Engineer: The target is small ribosomal subunit protein bS6 from Chloroflexota, possibly just one domain of it. The site lies mostly on its strands, with some helix and loop residues. Our binder is an antibody Fv, with heavy chain (HC) and light chain (LC) each numbered sequentially.

Target: MNGANERQYELVYILRPQLDEAGINSFDARLCEAITAQGGHDIATELWGKRTLAYPINRQYEGYYILHRFQMPPTGTEEVERLLRYSEDVMRFLLMRRDE

Starting design: VH: QVQLVQSGAEVKKPGSSVKVSCKASGYSFSLSFIHWVRQAPGQGLEWMGIINDLLVLLYYNQRFKGRVTITADESTSTAYMELSSLRSEDTAVYYCARQEIWYPEDVYWGQGTLVTVSS VL: DIVMTQTPLSLSVTPGQPASISCRSSQSLLDIFGKNDLHWYLQKPGQSPQLLIYKASNRVSGVPDRFSGSGSGTDFTLKISRVEAEDVGVYYCMQSRILPYTFGQGTKLEIK

The two are predicted to dock like this:
């Protein structure tokens, strides 16, 4: 179940533009804790920040972009996606597996 | 091997438009940002805009005041930049550059396309 | 727009000697995760630009270790410990913190 069952995951999620830095940090910390609780590790983070959207999402024309790369067992994806899907602050997310 | 091949050089008259293509191979097109950058003769680099449809990202540098249109066609792995209402000062080499979404240090540039605007 | 100011704009160096290029931004390039969105490019004569240093201090794979980047916030430096003939070209700093992305004016490095 360990090691050999881990996969590389790549995540981008877009937060509503009204969040301040404290709100962004608090949400990201909870997300990273959820990833870790599912056996995730080696979380690398890229902050793209607030960006203008090509088309509106939830009537917003901007969004705050955060990207992660991490290793995790595939069994953890449902819980991570559930956290993202049910958060009122998340406008959109994509969780992808980097398999070749 | 990642490759970006741009369309060939063009000579245009003032007031016309040019559309430069940038065809990518050797990677997933949807997992990349495509930037457009130009360089007038003897001058520095000027960033024009960025596109990625998957991440809902499209931005034009305001300096071009709506004269720039950037599009992408994932089915052909090709990005396009169109510059309208051309002026002589738009004479430049136009570059596309591919940057991987999750590995932003992974950047490749096209060979550049010379656009000459003369009356 | 963030203004990126490079000094010097031109540099003539004897082979084997060090070189240093400064880049100053009109606003902080430090993000909330402690990363600087400052990058260094080299454009060799007749070529497309190539990325040398990303996030202020990280060398791209294949870039010689004589290149190093430092700095944070608004003040950044690119150093070449021992200039070689292949290092000639124009060096640009570039910020990716706030749209539109902007480049410095460039620093032309020549061998004397």
């Amino acid at each position: 179940m360990n090691g050999a069952n881990e996969r590389q995951y790549e995540l981008v999620y877009i937060l509503r533009p009204q969040l301040d830095e404290a709100g962004i940090n608090s949400f990201d910390a909870r997300l990273c804790e959820a990833i870790t609780a599912q056996g995730g590790h080696d979380i690398a983070t890229e902050l793209w920040g607030k960006r203008t959207l090509a088309y509106p999402i939830n009537r917003q024309y901007e969004g705050y972009y955060i990207l992660h790369r991490f290793q995790m067992p595939p069994t953890g994806t449902e819980e991570v996606e559930r956290l993202l899907r049910y958060s009122e602050d998340v406008m959109r997310f994509l969780l992808m597996r980097r398999d070749e | 091997q990642v490759q970006l091949v741009q369309s060939g050089a063009e000579v245009k008259k003032p007031g016309s438009s040019v559309k430069v293509s940038c065809k990518a191979s050797g990677y997933s097109f949807s997992l990349s940002f495509i930037h457009w950058v130009r360089q007038a003769p003897g001058q520095g680099l000027e960033w024009m805009g960025i596109i990625n449809d998957l991440l809902v990202l499209l931005y034009y540098n305001q300096r071009f005041k709506g004269r720039v249109t950037i599009t992408a066609d994932e089915s052909t792995s090709t990005a396009y930049m169109e510059l309208s209402s051309l002026r002589s000062e738009d004479t430049a080499v136009y570059y596309c550059a591919r940057q991987e979404i999750w590995y932003p240090e992974d950047v490749y540039w096209g060979q550049g396309t010379l656009v000459t605007v003369s009356s | 727009d963030i203004v990126m100011t490079q000094t010097p704009l031109s540099l003539s160096v004897t082979p084997g000697q060090p070189a240093s290029i400064s880049c100053r931004s009109s606003q902080s390039l430090l993000d909330i995760f402690g990363k600087n969105d400052l990058h260094w490019y080299l454009q060799k004569p007749g070529q497309s630009p190539q990325l040398l240093i990303y996030k202020a201090s990280n060398r791209v794979s294949g870039v010689p270790d004589r290149f190093s980047g430092s700095g944070s916030g608004t003040d950044f430096t690119l150093k070449i410990s021992r200039v070689e003939a292949e290092d000639v070209g124009v060096y640009y700093c570039m910020q990716s913190r706030i749209l539109p992305y902007t480049f410095g004016q460039g620093t032309k490095l020549e061998i004397k």

Analyst: Every structure and effect discussed here is a prediction, with no binding measurements behind it.

Engineer: What happens with W to F at position 102, in HC CDR3?

Analyst: Predicted binding is improved, making this candidate the running best. HC F102 keeps the tryptophan's contacts with target E10, L11, V12, L67 and R69, including a backbone hydrogen bond to R69, and adds M96. HC I101 also settles against target L67. The smaller ring may fit well enough to outweigh the lost hydrogen bonds from the tryptophan to the target L11 backbone and from LC S96 to target R51.

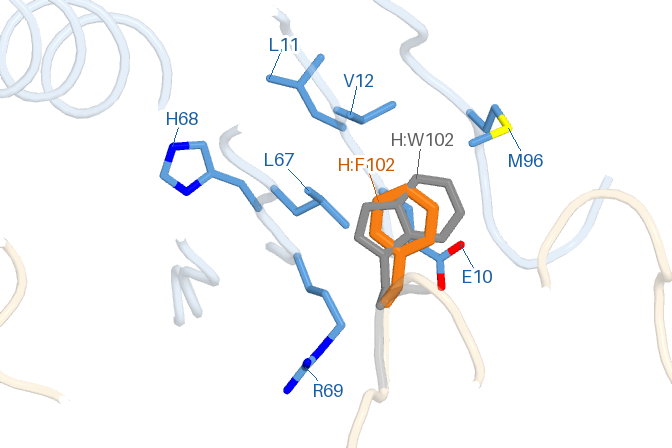
W to F at HC position 102, with the old side chain gray, the new one orange, and target residues including V12, L67 and M96 blue. In every panel, a dashed line is a polar contact in that particular model; only those that persist from model to model count as bonds in the text.

Engineer: And L to T at position 31, in HC CDR1?

Analyst: That is a large predicted loss. HC L31 rests against target M96, and with threonine there is no reliable model of the complex. A shorter, polar side chain probably covers the methionine poorly.

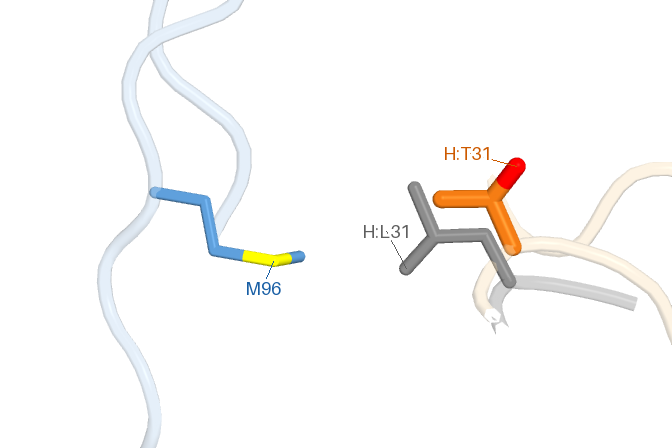
L to T at HC position 31, beside target M96.

Engineer: In HC CDR2, what about L to Q at position 55?

Analyst: It is predicted to be strongly deleterious. HC L55 touches target V12 while its backbone hydrogen-bonds to target Y65. The candidate's placement is uncertain, but burying a polar amide against valine would plausibly be costly.

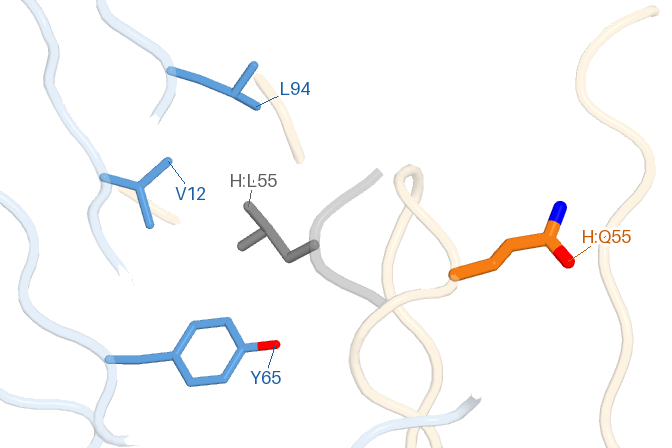
L to Q at HC position 55, laid onto the earlier pose near target V12, Y65 and L94.

Engineer: How does Y to R at position 101 in LC CDR3 fare?

Analyst: The candidate is predicted to bind more weakly. LC Y101 hydrogen-bonds to target R51, whereas arginine finds no lasting partner, perhaps because the positive charges repel. HC I101 also loses its contact with target L67.

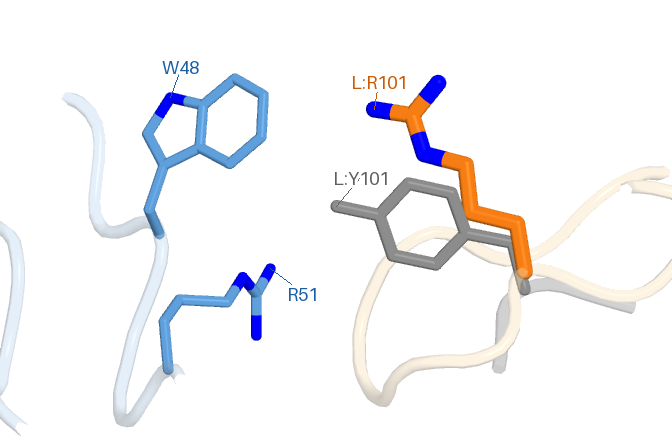
Y to R at LC position 101, with target W48 and R51.

Engineer: What does Y to D at position 103 in HC CDR3 do?

Analyst: Predicted binding is sharply reduced. HC Y103 lies against target R69 and R98. Aspartate might seem a natural partner for arginines, yet no dependable pose emerges, suggesting that a short acid cannot replace the tyrosine's broad face.

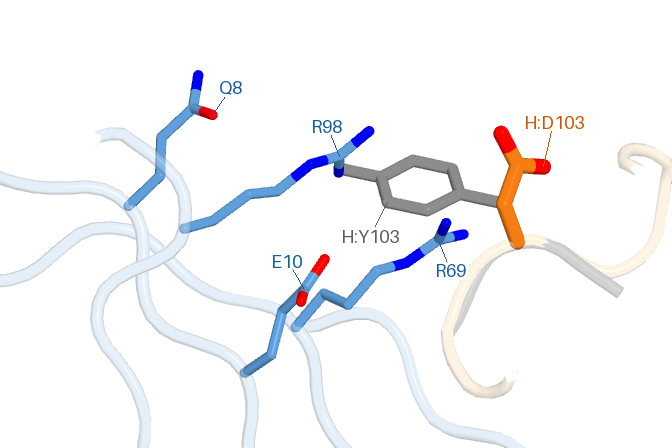
Y to D at HC position 103, near target E10, R69 and R98.

Engineer: Suppose we pair L to I at position 54 in HC CDR2 with P to K at position 104 in HC CDR3?

Analyst: Together they are predicted to diminish binding greatly. In the running best, HC L54 meets target L94 and HC P104 meets target E46, but this candidate cannot be placed with confidence. Altered branching or the loss of proline's rigidity could be responsible; the pair does not separate them.

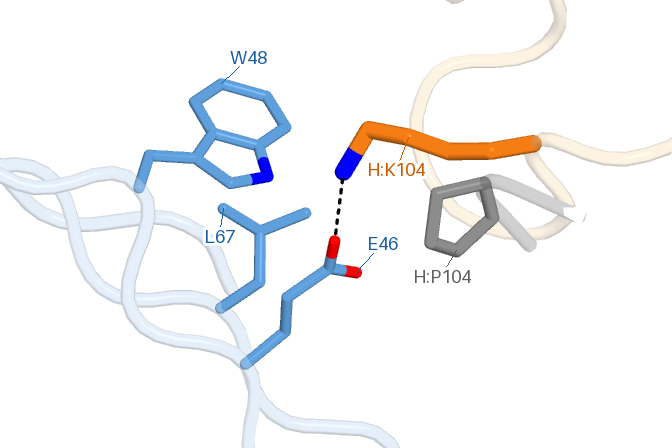
P to K at HC position 104, with target E46, W48 and L67.

Engineer: Back in HC CDR3, what about F to D at position 102?

Analyst: The predicted loss is large. HC F102 covers a patch that includes target V12, L67 and M96, and the aspartate version has no trustworthy pose. It would presumably put a charge on greasy surface, close to the like charge of target E10.

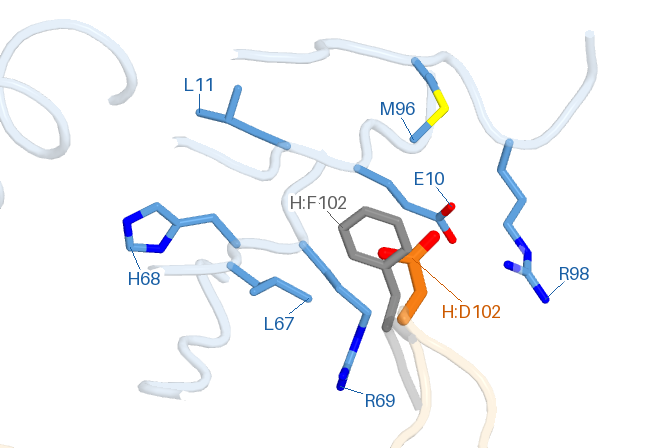
F to D at HC position 102, laid onto the earlier pose by target E10, L67 and M96.

Engineer: And Y to W at position 103 with P to N at position 104, in the same HC loop?

Analyst: This candidate is predicted to bind far more weakly. The original residues contact target R69, R98 and E46, while the new arrangement is unresolved. A bulkier ring, a looser loop or both may be at fault.

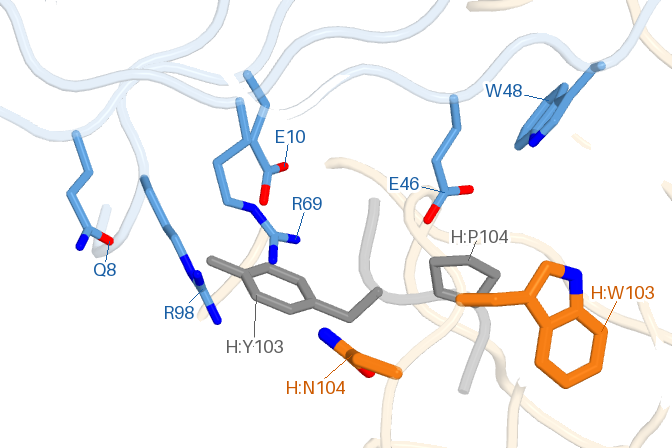
Y to W at HC position 103 and P to N at HC position 104, with target E46, R69 and R98.

Engineer: What comes of V to F at position 56 in HC CDR2, plus F to M at position 33 in LC CDR1?

Analyst: Predicted binding is reduced. HC F56 keeps the backbone hydrogen bond with target A54 and reaches R92, but gives up valine's packing against L53 and A54. LC M33 holds target T45 and L47 while losing D28 and I66. Either loss of close fit could account for the result.

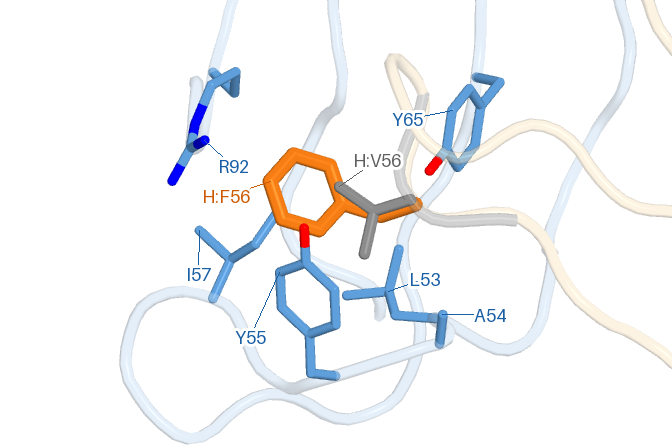
V to F at HC position 56, among target L53, A54, Y55 and R92.

Engineer: How about F to M at position 102 in HC CDR3?

Analyst: That is predicted to be highly deleterious. The ring's seat on target V12, L67 and M96 gives way to an uncertain pose. Since methionine is also hydrophobic, a flat, rigid shape seems to matter here.

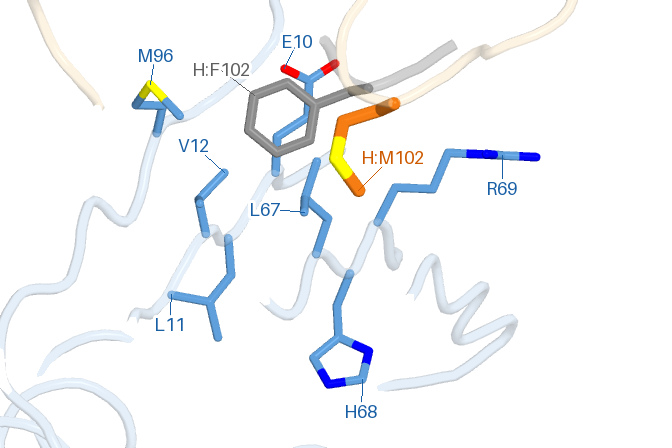
F to M at HC position 102, with target V12, L67 and M96.

Engineer: And E to D at position 100, also in HC CDR3?

Analyst: Predicted binding is essentially unchanged, so the running best keeps glutamate. Both acids form a salt bridge with target R98, although HC Y103 loses its contact with that arginine in this candidate. Charge may count for more than length.

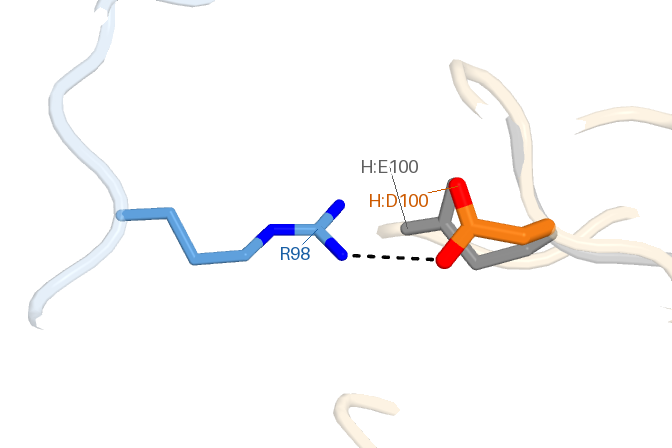
E to D at HC position 100, beside target R98.

Engineer: In that HC loop, what about I to L at position 101 with Y to Q at position 103?

Analyst: The pair brings a steep predicted loss. HC I101 contacts target L67, and HC Y103 contacts target R69 and R98; their replacements cannot be located reliably. Removing the tyrosine is a plausible cause, but neither swap is isolated.

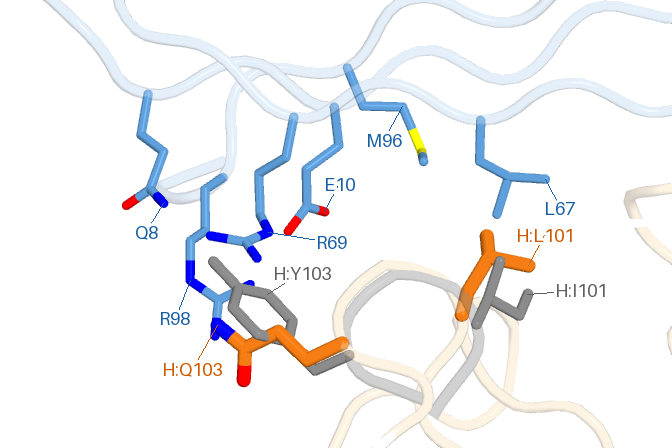
I to L at HC position 101 and Y to Q at HC position 103, near target L67, R69 and R98.

Engineer: What of I to K at HC position 101, alone?

Analyst: It is predicted to diminish binding severely. No convincing complex emerges, possibly because a charged lysine is ill suited to the isoleucine's place against target L67.

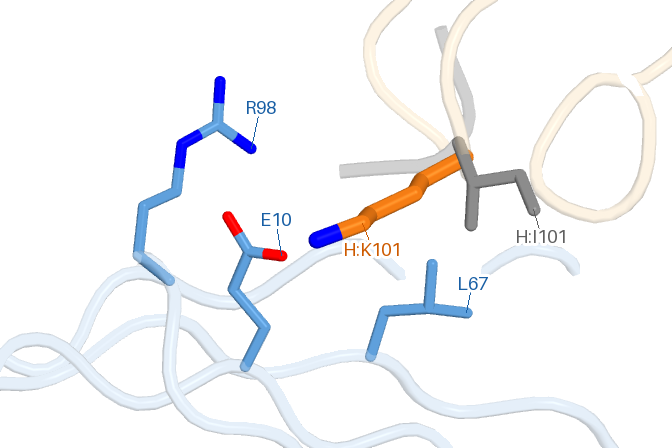
I to K at HC position 101, laid onto the earlier pose with target E10, L67 and R98.

Engineer: What about L to E at position 99, in LC CDR3?

Analyst: It is predicted to boost binding greatly, and it joins HC F102 in the running best. Like leucine, LC E99 lies against target R51, but it also hydrogen-bonds to the side chain and backbone of target T52. Elsewhere, LC Y101 now packs against target R51, the LC S96 backbone regains its bond to that arginine, and LC Y54 bonds to target E46. Glutamate appears to satisfy polar groups that leucine cannot, with a favorable positive charge nearby.

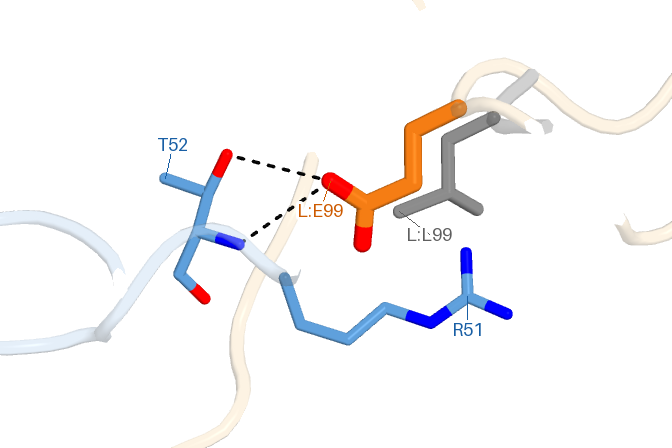
L to E at LC position 99, with target R51 and T52.

Engineer: And V to W at position 56 in HC CDR2, together with F to L at position 102 in HC CDR3?

Analyst: Predicted binding is greatly reduced. HC W56 reaches target I14 and R92 and hydrogen-bonds to Y55, but stops packing against A54 and I57. HC L102 picks up target H68 while losing L11, V12 and M96. The bond from LC Y54 to target E46 goes too. Lost hydrophobic coverage probably outweighs the additions, though each swap's share is unknown.

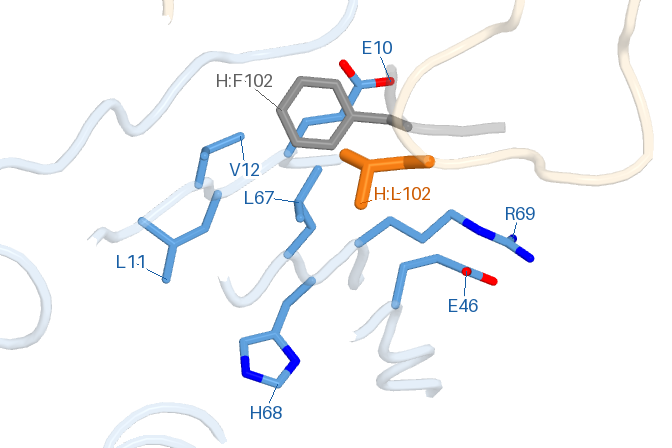
F to L at HC position 102, among target V12, L67, H68 and R69.

Engineer: In HC CDR3, how does I to V at position 101 do with E to W at position 105?

Analyst: That is a predicted gain, and both swaps enter the running best. HC V101 only grazes target W48 and L67, as isoleucine does in the preceding design. HC E105 has no persistent contact, and HC W105 just brushes target E46 and R69. These contacts do not explain the gain. Removing a negative charge near target E46 might help, but neither swap can take sole credit.

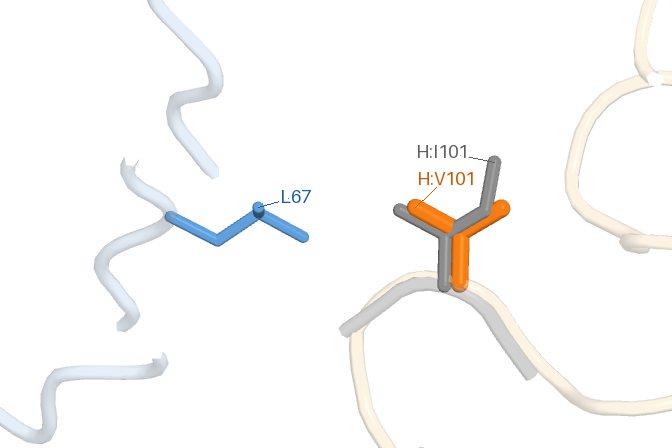
I to V at HC position 101, beside target L67.

Engineer: What does I to Q at position 98 in LC CDR3 do?

Analyst: It is predicted to be neutral, so isoleucine stays. LC I98 has no stable contact, and glutamine only skims target R51, which suggests a peripheral position.

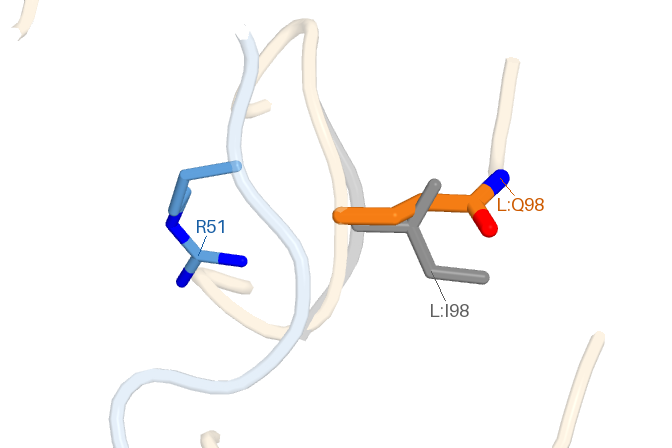
I to Q at LC position 98, near target R51.

Engineer: And F to Y at position 33, in HC CDR1?

Analyst: This candidate is predicted to bind much more weakly. Either ring contacts target W48, but HC L57 now touches that tryptophan while HC Q99 no longer does. Target E46 also loses its hydrogen bond with LC Y54 and its salt bridge with LC K55. The added hydroxyl may shift a snug interface enough to disturb both chains.

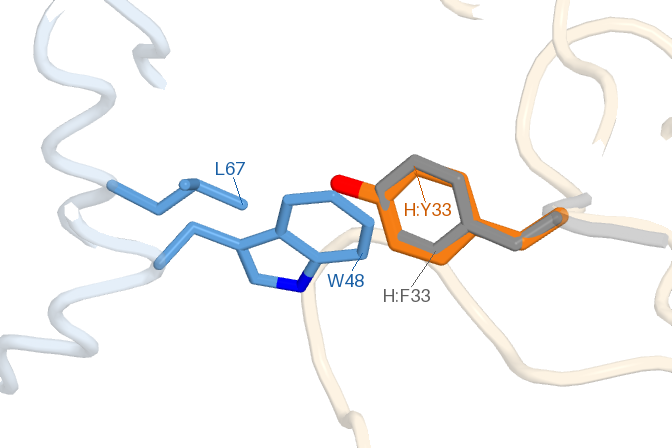
F to Y at HC position 33, with target W48 and L67.

Engineer: Which candidate ranks highest overall?

Analyst: The one combining HC V101, F102 and W105 with LC E99. It is predicted to bind far more tightly than the start, with a confidently modelled interface.

Its sequence: VH: QVQLVQSGAEVKKPGSSVKVSCKASGYSFSLSFIHWVRQAPGQGLEWMGIINDLLVLLYYNQRFKGRVTITADESTSTAYMELSSLRSEDTAVYYCARQEVFYPWDVYWGQGTLVTVSS VL: DIVMTQTPLSLSVTPGQPASISCRSSQSLLDIFGKNDLHWYLQKPGQSPQLLIYKASNRVSGVPDRFSGSGSGTDFTLKISRVEAEDVGVYYCMQSRIEPYTFGQGTKLEIK

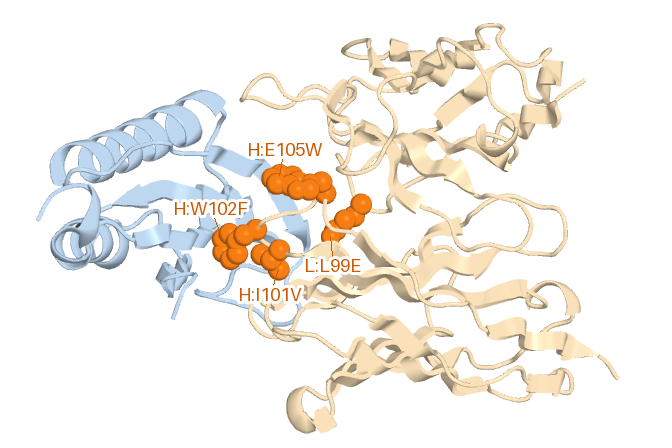
The whole final complex, with the target pale blue, the binder pale orange and side chains that differ from the start as orange spheres.

Engineer: So what does this target want from a binder?

Analyst: The predictions favor closely fitted hydrophobic side chains on the strands: HC F102 over target V12, L67 and M96, HC F33 on W48, and HC L31 and L55 on M96 and V12. They also favor keeping HC Y103 against target R69 and R98, and, less certainly because their swaps come only in pairs, HC L54, V56 and P104 and LC F33.

Around these, they favor matched polar partners: LC E99 and Y101 at target T52 and R51, an acid at HC position 100 for target R98, and LC Y54 and K55 for target E46. They argue against polar or charged replacements at the hydrophobic contacts, giving up the ring at HC position 102, adding a hydroxyl to HC F33, and putting a positive charge at LC position 101 beside target R51.